Engineer: The target is the uncharacterized protein AF_1218 from Archaeoglobus fulgidus.

Target sequence: MNGEVESRLRKYLERDKNGLRRELLRVLLEGKKFTTSEIHDILSRRGYSISPRGVSAMVGLISARLGILKTELGEKNRYYLKSEYADLVRKIVEEFE

Starting minibinder sequence: QSAAEDEAILDRLDDVADELEELVDRTDGLLPPATLERVLSQFRDLFAAARGSPKVTQEIREVVALQARHFPGNGEEFRRLIREN

Predicted structure:
Amino acid sequence: MNGEVESRLRKYLERDKNGLRRELLRVLLEGKKFTTSEIHDILSRRGYSISPRGVSAMVGLISARLGILKTELGEKNRYYLKSEYADLVRKIVEEFE
Amino acid sequence: QSAAEDEAILDRLDDVADELEELVDRTDGLLPPATLERVLSQFRDLFAAARGSPKVTQEIREVVALQARHFPGNGEEFRRLIREN
């Protein structure tokens, strides 16, 4: 339900000590499908220090605990926000700016 | 099992998951033995608390499965924990 997802998303961002969680969600808000390697490249270019394994861990946790991602299967999986949660994610991310 | 009890269990689950997410960058796929023992104990406590809730139990299993993927050197310990619960 949206209320449960909203609560988990707020808690997820309350624990964002270095802005990395917010920035990852901003990348996903662009409305494109990303591999974890593409997310890592974007975050690195924006000055964030995180390994590819760290990005994979973040994406995995978002998928398992927030339930806001879809996965497009392929040689490398691609991840994107479920359309029904995009507005909620944008709203909540903006509150933590 | 009440909704409030389930939510408390899931909050504790998320605390453990957050710590482990941070450790992925600091390790080479293998948790230090003392850290592993503490984390396994925490997950066992979470499974025990969730015994009356199949939904919460499955949510715990999914987080444990993530750990087996992110700490492959400890993979068998995490997979065994899933099998036992």

Analyst: All structures and binding effects here are computed predictions, not laboratory measurements.

Engineer: Before I put Leu10Glu with Asp14Lys on the order sheet, does the pair hurt binding?

Analyst: Yes, predicted binding suffers badly. On the binder's first helix, Leu10 grazes target Arg8 and Arg65, while Asp14 forms a salt bridge with target Arg65 and a backbone hydrogen bond to Arg15. The edited binder cannot be placed reliably. A lysine facing arginines may be repelled, though neither edit is tested alone.

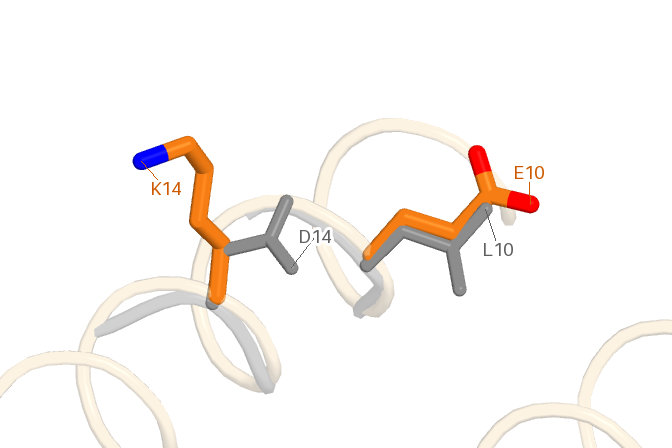
Asp14Lys and Leu10Glu, with the old binder laid onto the new pose, old side chains gray and new ones orange; target residues, otherwise blue, are too distant to draw. Here and below, any dashes link polar atoms that lie close in one sampled model; a bond that most other predictions lack is treated as absent in the text.

Engineer: Is the Glu59Pro and His70Thr candidate likely to gain or lose affinity?

Analyst: Likely neither; predicted affinity holds. Both sit on the binder's third helix. Proline gives up Glu59's salt bridges to target Arg8 and Arg65. Threonine keeps the backbone hydrogen bond to target Arg53 but loses the packing against Ala57. New contacts from binder Leu10 and Asp11 to target Arg8 may compensate.

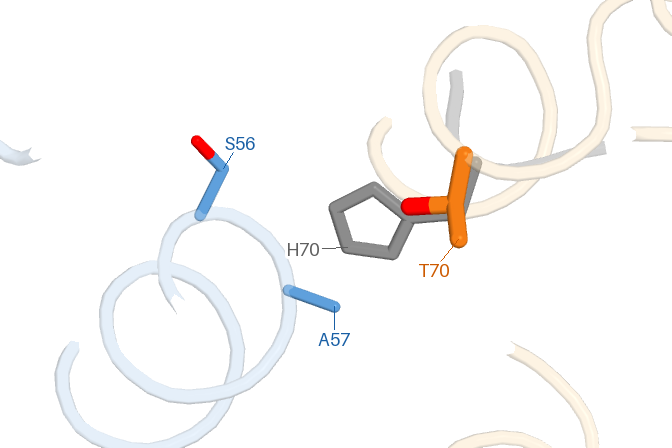
His70Thr beside target Ser56 and Ala57.

Engineer: How do Asp11Gln, Asp18Gly, Asp25Tyr and His70Ile change binding?

Analyst: They sharply erode predicted binding. On the first helix, position 11 loses its salt bridge to target Lys11, and position 18 those to Arg15 and Arg21. Binder Tyr25 trades hydrogen bonds with target Ser51 and Gly54 for packing against Leu20 and Ile50, while binder Ile70 rests on target Arg53, Ser56 and Ala57 without the old backbone bond. Stripping acids from opposite such a basic surface is a plausible cause.

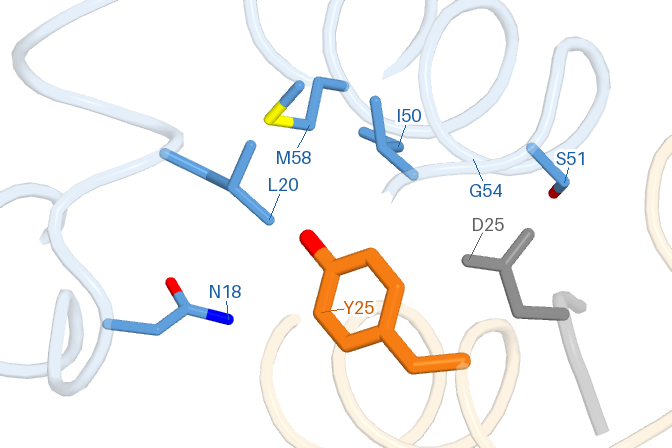
Asp25Tyr among target Leu20, Ile50, Ser51 and Gly54.

Engineer: Is the combination of Leu10Arg, Val24Trp, Asp25Asn and His70Ile an upgrade?

Analyst: No, a predicted downgrade. Binder Arg10 puts a positive charge near target Arg8, and binder Asn25 loses the hydrogen bonds to target Ser51 and Gly54. Position 24 shifts from target Arg53 and Ala57 to Ala57, Met58 and Leu61, and position 70 packs more broadly. The added nonpolar contact apparently cannot offset the polar costs.

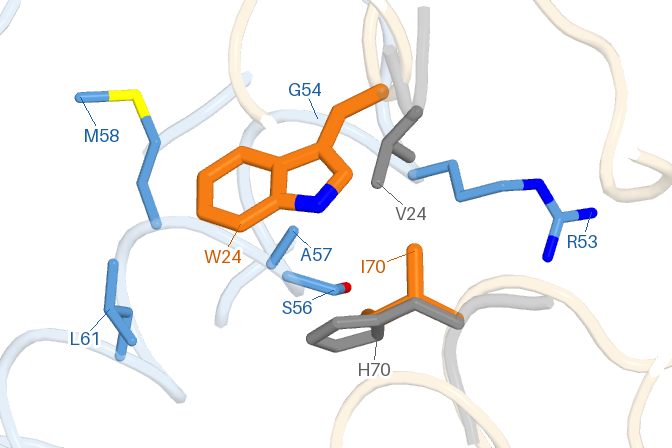
Val24Trp and His70Ile with target Arg53, Ser56, Ala57, Met58 and Leu61.

Engineer: Would Val24Ala with Glu59Asp strengthen the binder's grip?

Analyst: No, modelled binding stays roughly where it was. Alanine, late in the first helix, gives up valine's hold on target Arg53 and Ala57. The shorter acid at position 59 reaches target Arg65 but no longer Arg8. Binder Asp14 picks up that arginine, which may even things out.

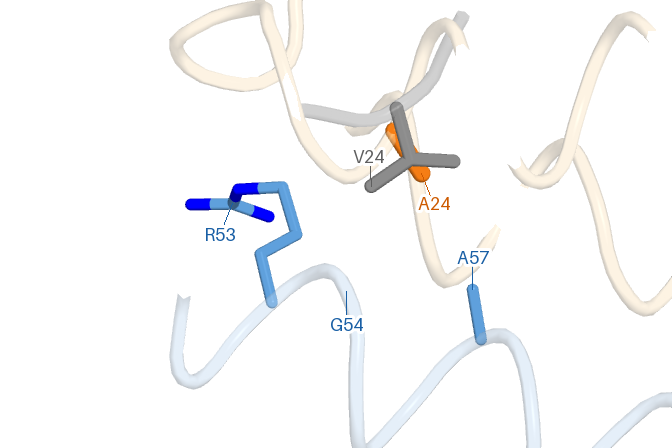
Val24Ala facing target Arg53, Gly54 and Ala57.

Engineer: Before I order Val24Ala with Thr27Ser, does that hurt binding?

Analyst: No, it is predicted to help, and this becomes the best design so far. Binder Ala24 and Ser27, in the following loop, lose their predecessors' backbone hydrogen bonds to target Arg53. However, binder Glu21 now meets target Ala57, and binder Asp25 swaps its bond to target Gly54 for packing against Ile50 and a backbone bond to Ser51. Smaller side chains may let this end of the helix settle better.

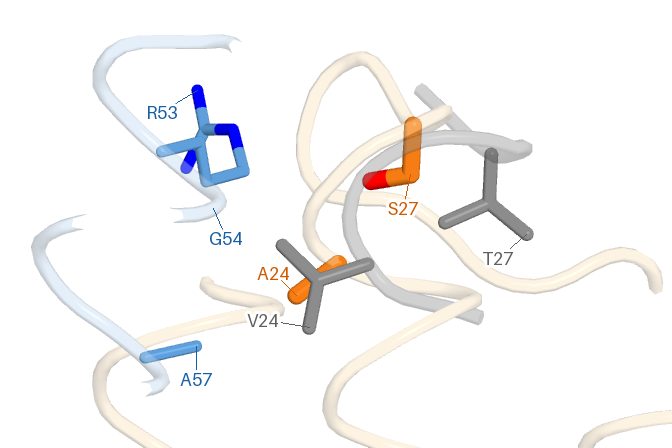
Val24Ala and Thr27Ser near target Arg53, Gly54 and Ala57.

Engineer: With both carried forward, are Ala3Pro and Glu59Arg likely to gain or lose affinity?

Analyst: Neither; affinity is expected to hold. Binder position 3 has no lasting target contact either way. At position 59, arginine replaces the salt bridges with hydrogen bonds to the backbone of target Ala64 and Arg65, but sits near the like charge of Arg8. Those effects may cancel.

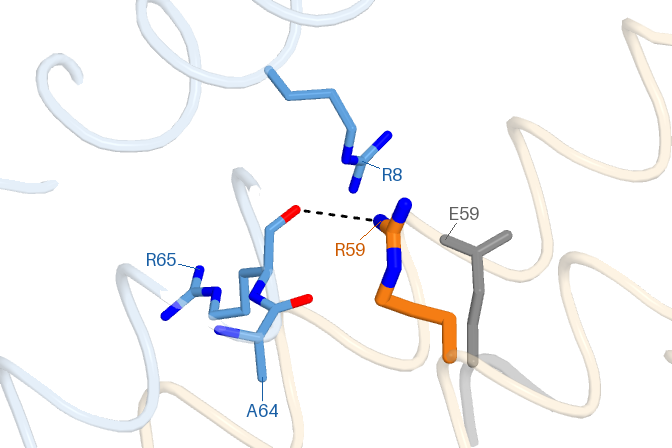
Glu59Arg with target Arg8, Ala64 and Arg65.

Engineer: Briefly, what do Glu59Leu and His70Thr do to binding?

Analyst: They leave predicted binding as is. Binder Leu59 leans on target Ala64 in place of the salt bridges. Binder Thr70 keeps the backbone bond to target Arg53 and packs there instead of on Ser56 and Ala57. The acid at position 59 looks dispensable.

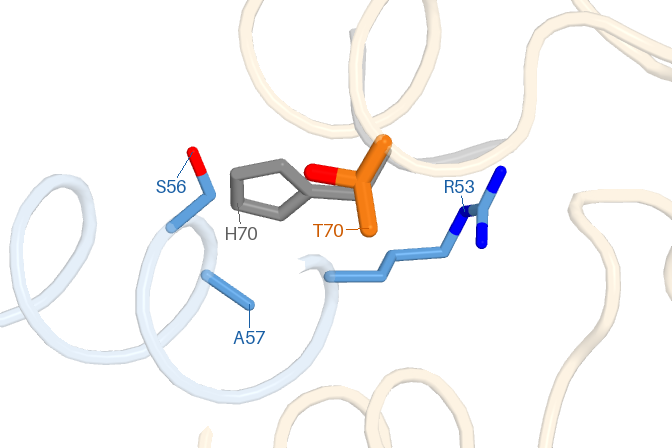
His70Thr next to target Arg53, Ser56 and Ala57.

Engineer: Is Glu59Asp with Asn85Gln an upgrade?

Analyst: No, a computed downgrade. Binder Asp59 keeps the salt bridge to target Arg65 and loses the one to Arg8, while position 85, the binder's last residue, stays off the interface. Other candidates tolerate losing that bridge, so the contacts don't explain this decline.

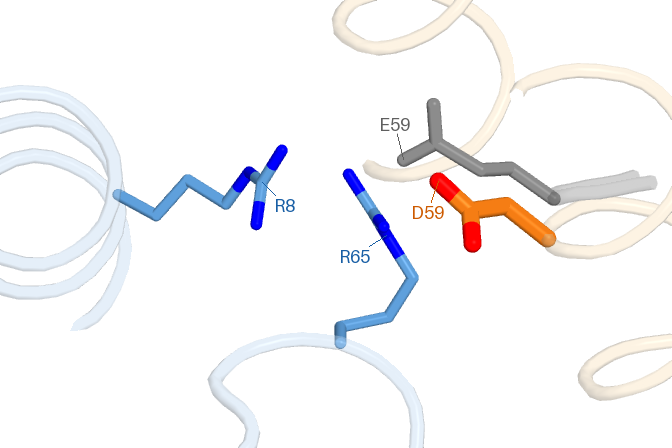
Glu59Asp alongside target Arg8 and Arg65.

Engineer: Would Ile9Thr with Ser27Thr tighten the grip?

Analyst: No, the modelled grip weakens greatly. Binder position 9 makes no stable target contact, and position 27 only brushes target Arg53 with either side chain. Elsewhere, binder Glu7 loses its salt bridge to target Lys11. A polar threonine in place of isoleucine might unsettle the first helix, but the contacts at the edited sites offer no explanation.

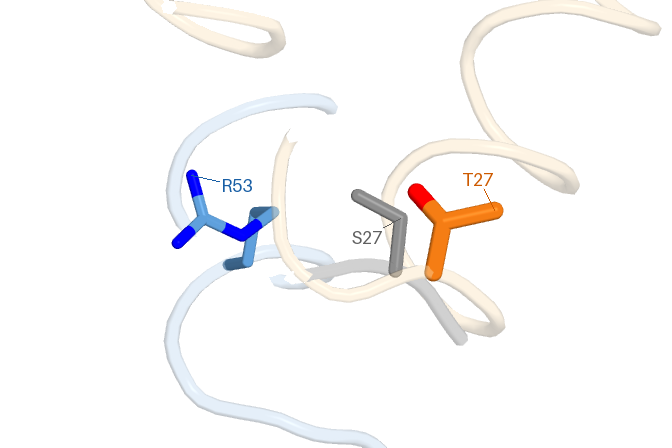
Ser27Thr near target Arg53.

Engineer: Before Glu21Ala with Ser27Thr goes on the order sheet, does it hurt binding?

Analyst: No, the prediction is essentially neutral. On the first helix, alanine removes Glu21's salt bridge to target Arg21 and its packing against Ala57 and Met58, so these seem expendable. Binder Thr27 again just skims target Arg53. Its tolerance here casts suspicion on Ile9Thr in the previous candidate.

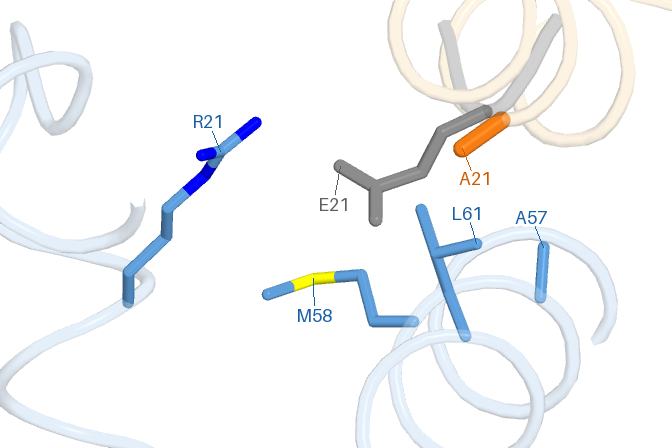
Glu21Ala opposite target Arg21, Ala57, Met58 and Leu61.

Engineer: Assess whether Glu7Tyr with Asp25Tyr gains or loses affinity.

Analyst: It is predicted to lose a great deal. Binder Glu7 normally pairs with target Lys11, while binder Asp25 hydrogen-bonds to the side chain and backbone of target Ser51 and nestles against Ile50 and Gly54. With the tyrosines, no dependable bound arrangement emerges. Bulky rings probably cannot replace these polar contacts at opposite ends of the first helix.

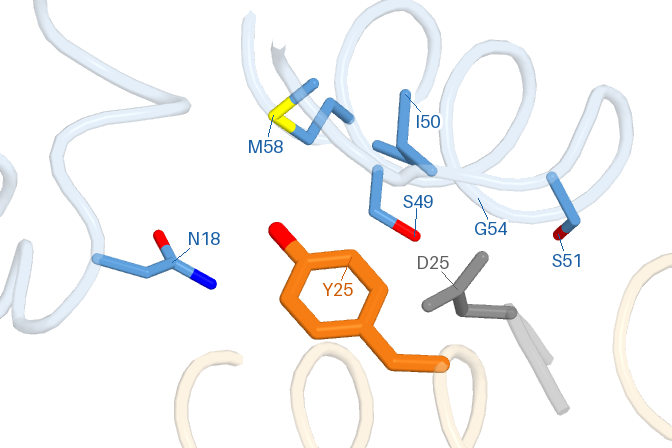
Asp25Tyr with target Ser49, Ile50, Ser51 and Gly54.

Engineer: How do Asp18Glu and Asp28Leu change binding?

Analyst: Computed binding is about unchanged. Binder Glu18 only lightly contacts target Arg15 and Arg21, where aspartate forms salt bridges. Loop position 28 stays at the fringe of target Arg53. Keeping a negative charge near those arginines may be enough, even without close pairing.

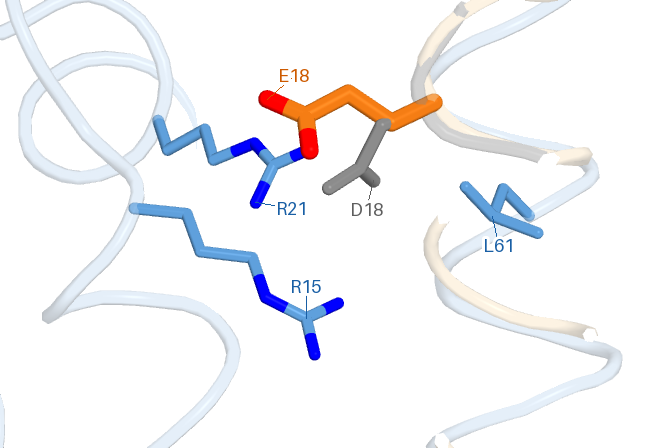
Asp18Glu beside target Arg15, Arg21 and Leu61.

Engineer: Is Asp25Thr with Lys55Tyr an upgrade?

Analyst: No, a large predicted downgrade. Binder Thr25 retains a backbone bond to target Ser51 but loses aspartate's other bonds there and its packing against Ile50. On the third helix, Tyr55 hydrogen-bonds to target Glu4 and Arg8, replacing lysine's salt bridge to Glu4. Either edit could contribute, though every candidate lacking binder Asp25 so far fares poorly.

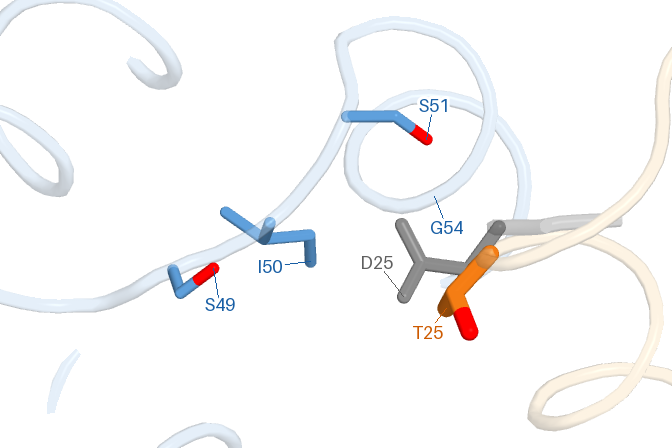
Asp25Thr among target Ser49, Ile50, Ser51 and Gly54.

Engineer: Would Asp18Trp with Glu59Tyr strengthen the hold on the target?

Analyst: No, the predicted hold is far weaker. Binder Trp18 lies against target Tyr12 and Leu61, abandoning the salt bridges to Arg15 and Arg21. Binder Tyr59 also loses its bridges and hardly reaches target Ala64 and Arg65. Since position 59 tolerates other uncharged residues, the missing charge at 18 is the likelier cause.

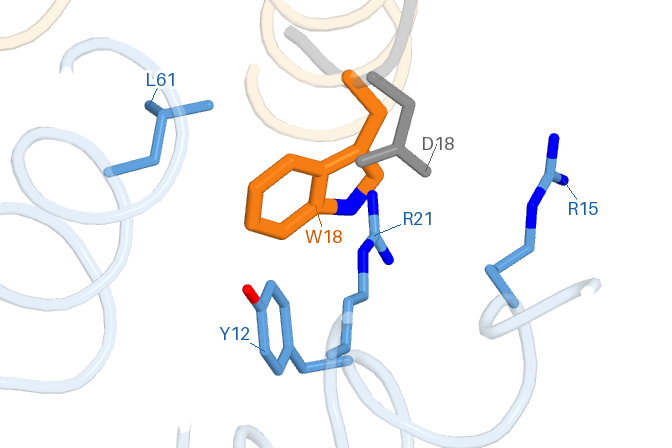
Asp18Trp with target Tyr12, Arg15, Arg21 and Leu61.

Engineer: Before I order Glu59Pro with Val63Ile, does binding suffer?

Analyst: Yes, predicted binding suffers. Binder Pro59 loses the salt bridges and has no persistent target contact. A turn along the third helix, position 63 moves its packing from target Arg65 to Leu61. Both sites thus release that arginine, which may matter. Proline can also strain a helix, though an earlier candidate tolerates it here.

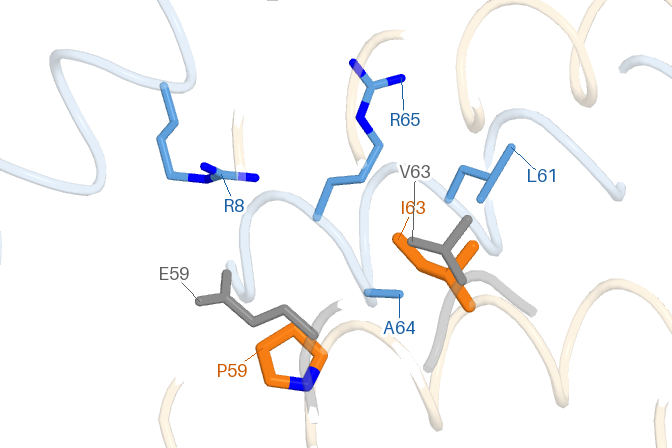
Val63Ile and Glu59Pro facing target Arg8, Leu61, Ala64 and Arg65.

Engineer: Is a candidate with Arg26Lys, Thr57Val, Glu59Arg and His70Thr likely to gain or lose affinity?

Analyst: It is predicted to gain slightly, making it the best design so far. Binder positions 26 and 57 remain off the interface. Binder Arg59 exchanges salt bridges for hydrogen bonds to the backbone of target Ala64 and Arg65, and binder Thr70 shifts its packing from target Ser56 and Ala57 to Arg53. Binder Leu10 and Asp11 also engage target Arg8. Glu59Arg and His70Thr each appear in neutral candidates, so the credit belongs to the combination.

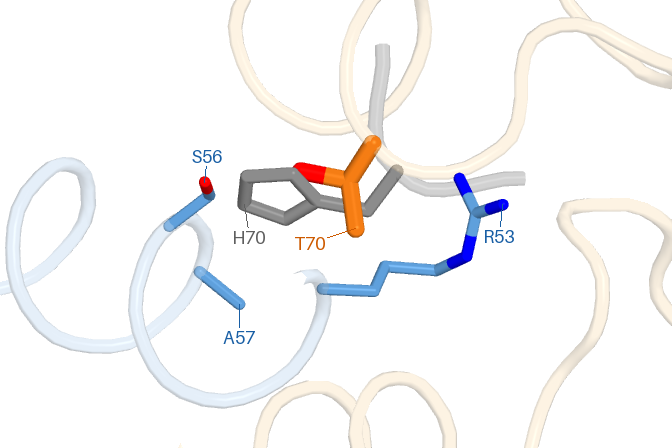
His70Thr against target Arg53, Ser56 and Ala57.

Engineer: Keeping those four, how do Ser41Ala and Val63Ile change binding?

Analyst: They boost predicted binding slightly, and both join the best design so far. Binder Val63 only skirts target Leu61 and Ala64 here, whereas the larger isoleucine packs against both, plausibly suiting that nonpolar patch. Position 41, on the second helix, has no regular target contact, though alanine may stabilize the helix. Val63Ile fares worse alongside Glu59Pro, so context seems to matter.

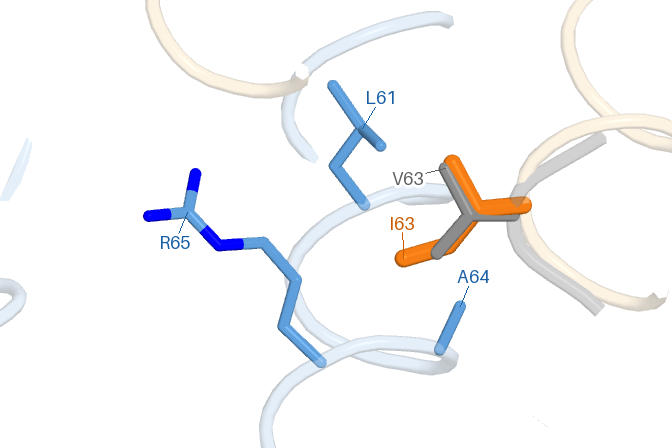
Val63Ile beside target Leu61, Ala64 and Arg65.

Engineer: Is Ala24Asn with Thr70Ile an upgrade on that?

Analyst: No, a modelled downgrade. Binder Asn24 presses on target Ala57, which alanine only grazes, and binder Ile70 extends its packing from target Arg53 to Ser56 and Ala57. Meanwhile, binder Leu10 and Asp11 lose polar contacts with target Arg8, and binder Asp28 its backbone bond to target Arg53. Extra bulk here may nudge the binder out of position.

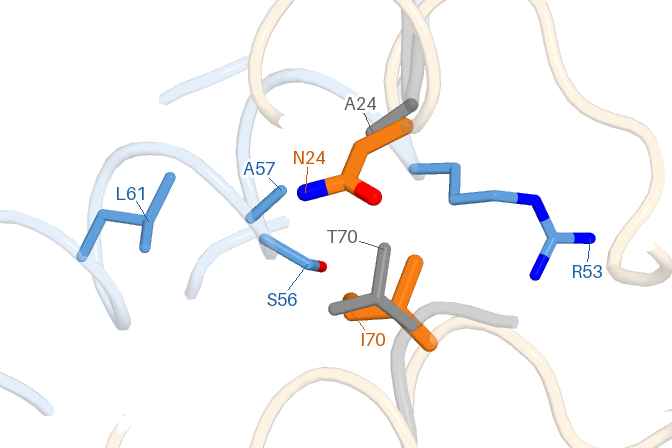
Thr70Ile and Ala24Asn around target Arg53, Ser56, Ala57 and Leu61.

Engineer: Which design comes out best overall?

Analyst: The one carrying Val24Ala, Arg26Lys, Thr27Ser, Ser41Ala, Thr57Val, Glu59Arg, Val63Ile and His70Thr. It is predicted to bind far better than the start, with a confidently modelled interface.

Its sequence: QSAAEDEAILDRLDDVADELEELADKSDGLLPPATLERVLAQFRDLFAAARGSPKVVQRIREIVALQARTFPGNGEEFRRLIREN

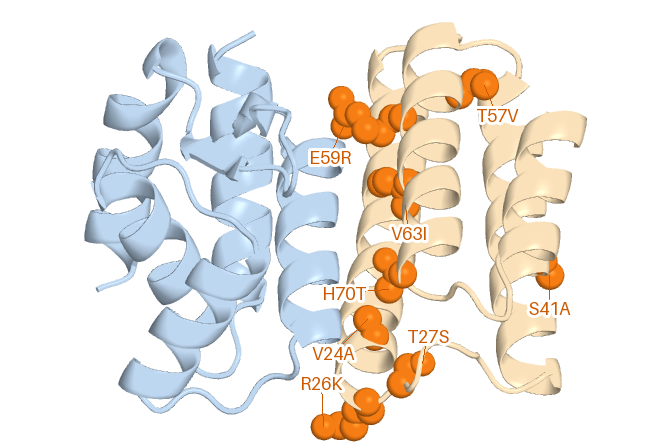
The whole final complex, with the target pale blue, the binder pale orange and side chains that differ from the start as orange spheres.

Engineer: What does this target want from a binder?

Analyst: The predictions favor an acidic first helix, with binder Glu7, Asp11, Asp14, Asp15 and Asp18 facing target Arg8, Lys11, Arg15, Arg21 and Arg65. Glutamate appears acceptable at binder position 18, and the acid at 21 seems optional. They also favor binder Asp25 hydrogen-bonding to target Ser51; every candidate replacing it does worse, although always with other edits present.

Near target Arg53 and Ala57, they favor small binder residues: Ala24, Ser27 and Thr70. Nonpolar binder Ile63 and Leu66 cover the target's Gly60, Leu61 and Ala64 patch. Binder position 59 is more permissive, with arginine able to reach the target's backbone.

The predictions argue against reversing the charge at binder position 14, removing it at 18 or 25, enlarging Ala24, using isoleucine at 70 and probably making Ile9 polar. Because the edits come in groups, each of these preferences remains an inference.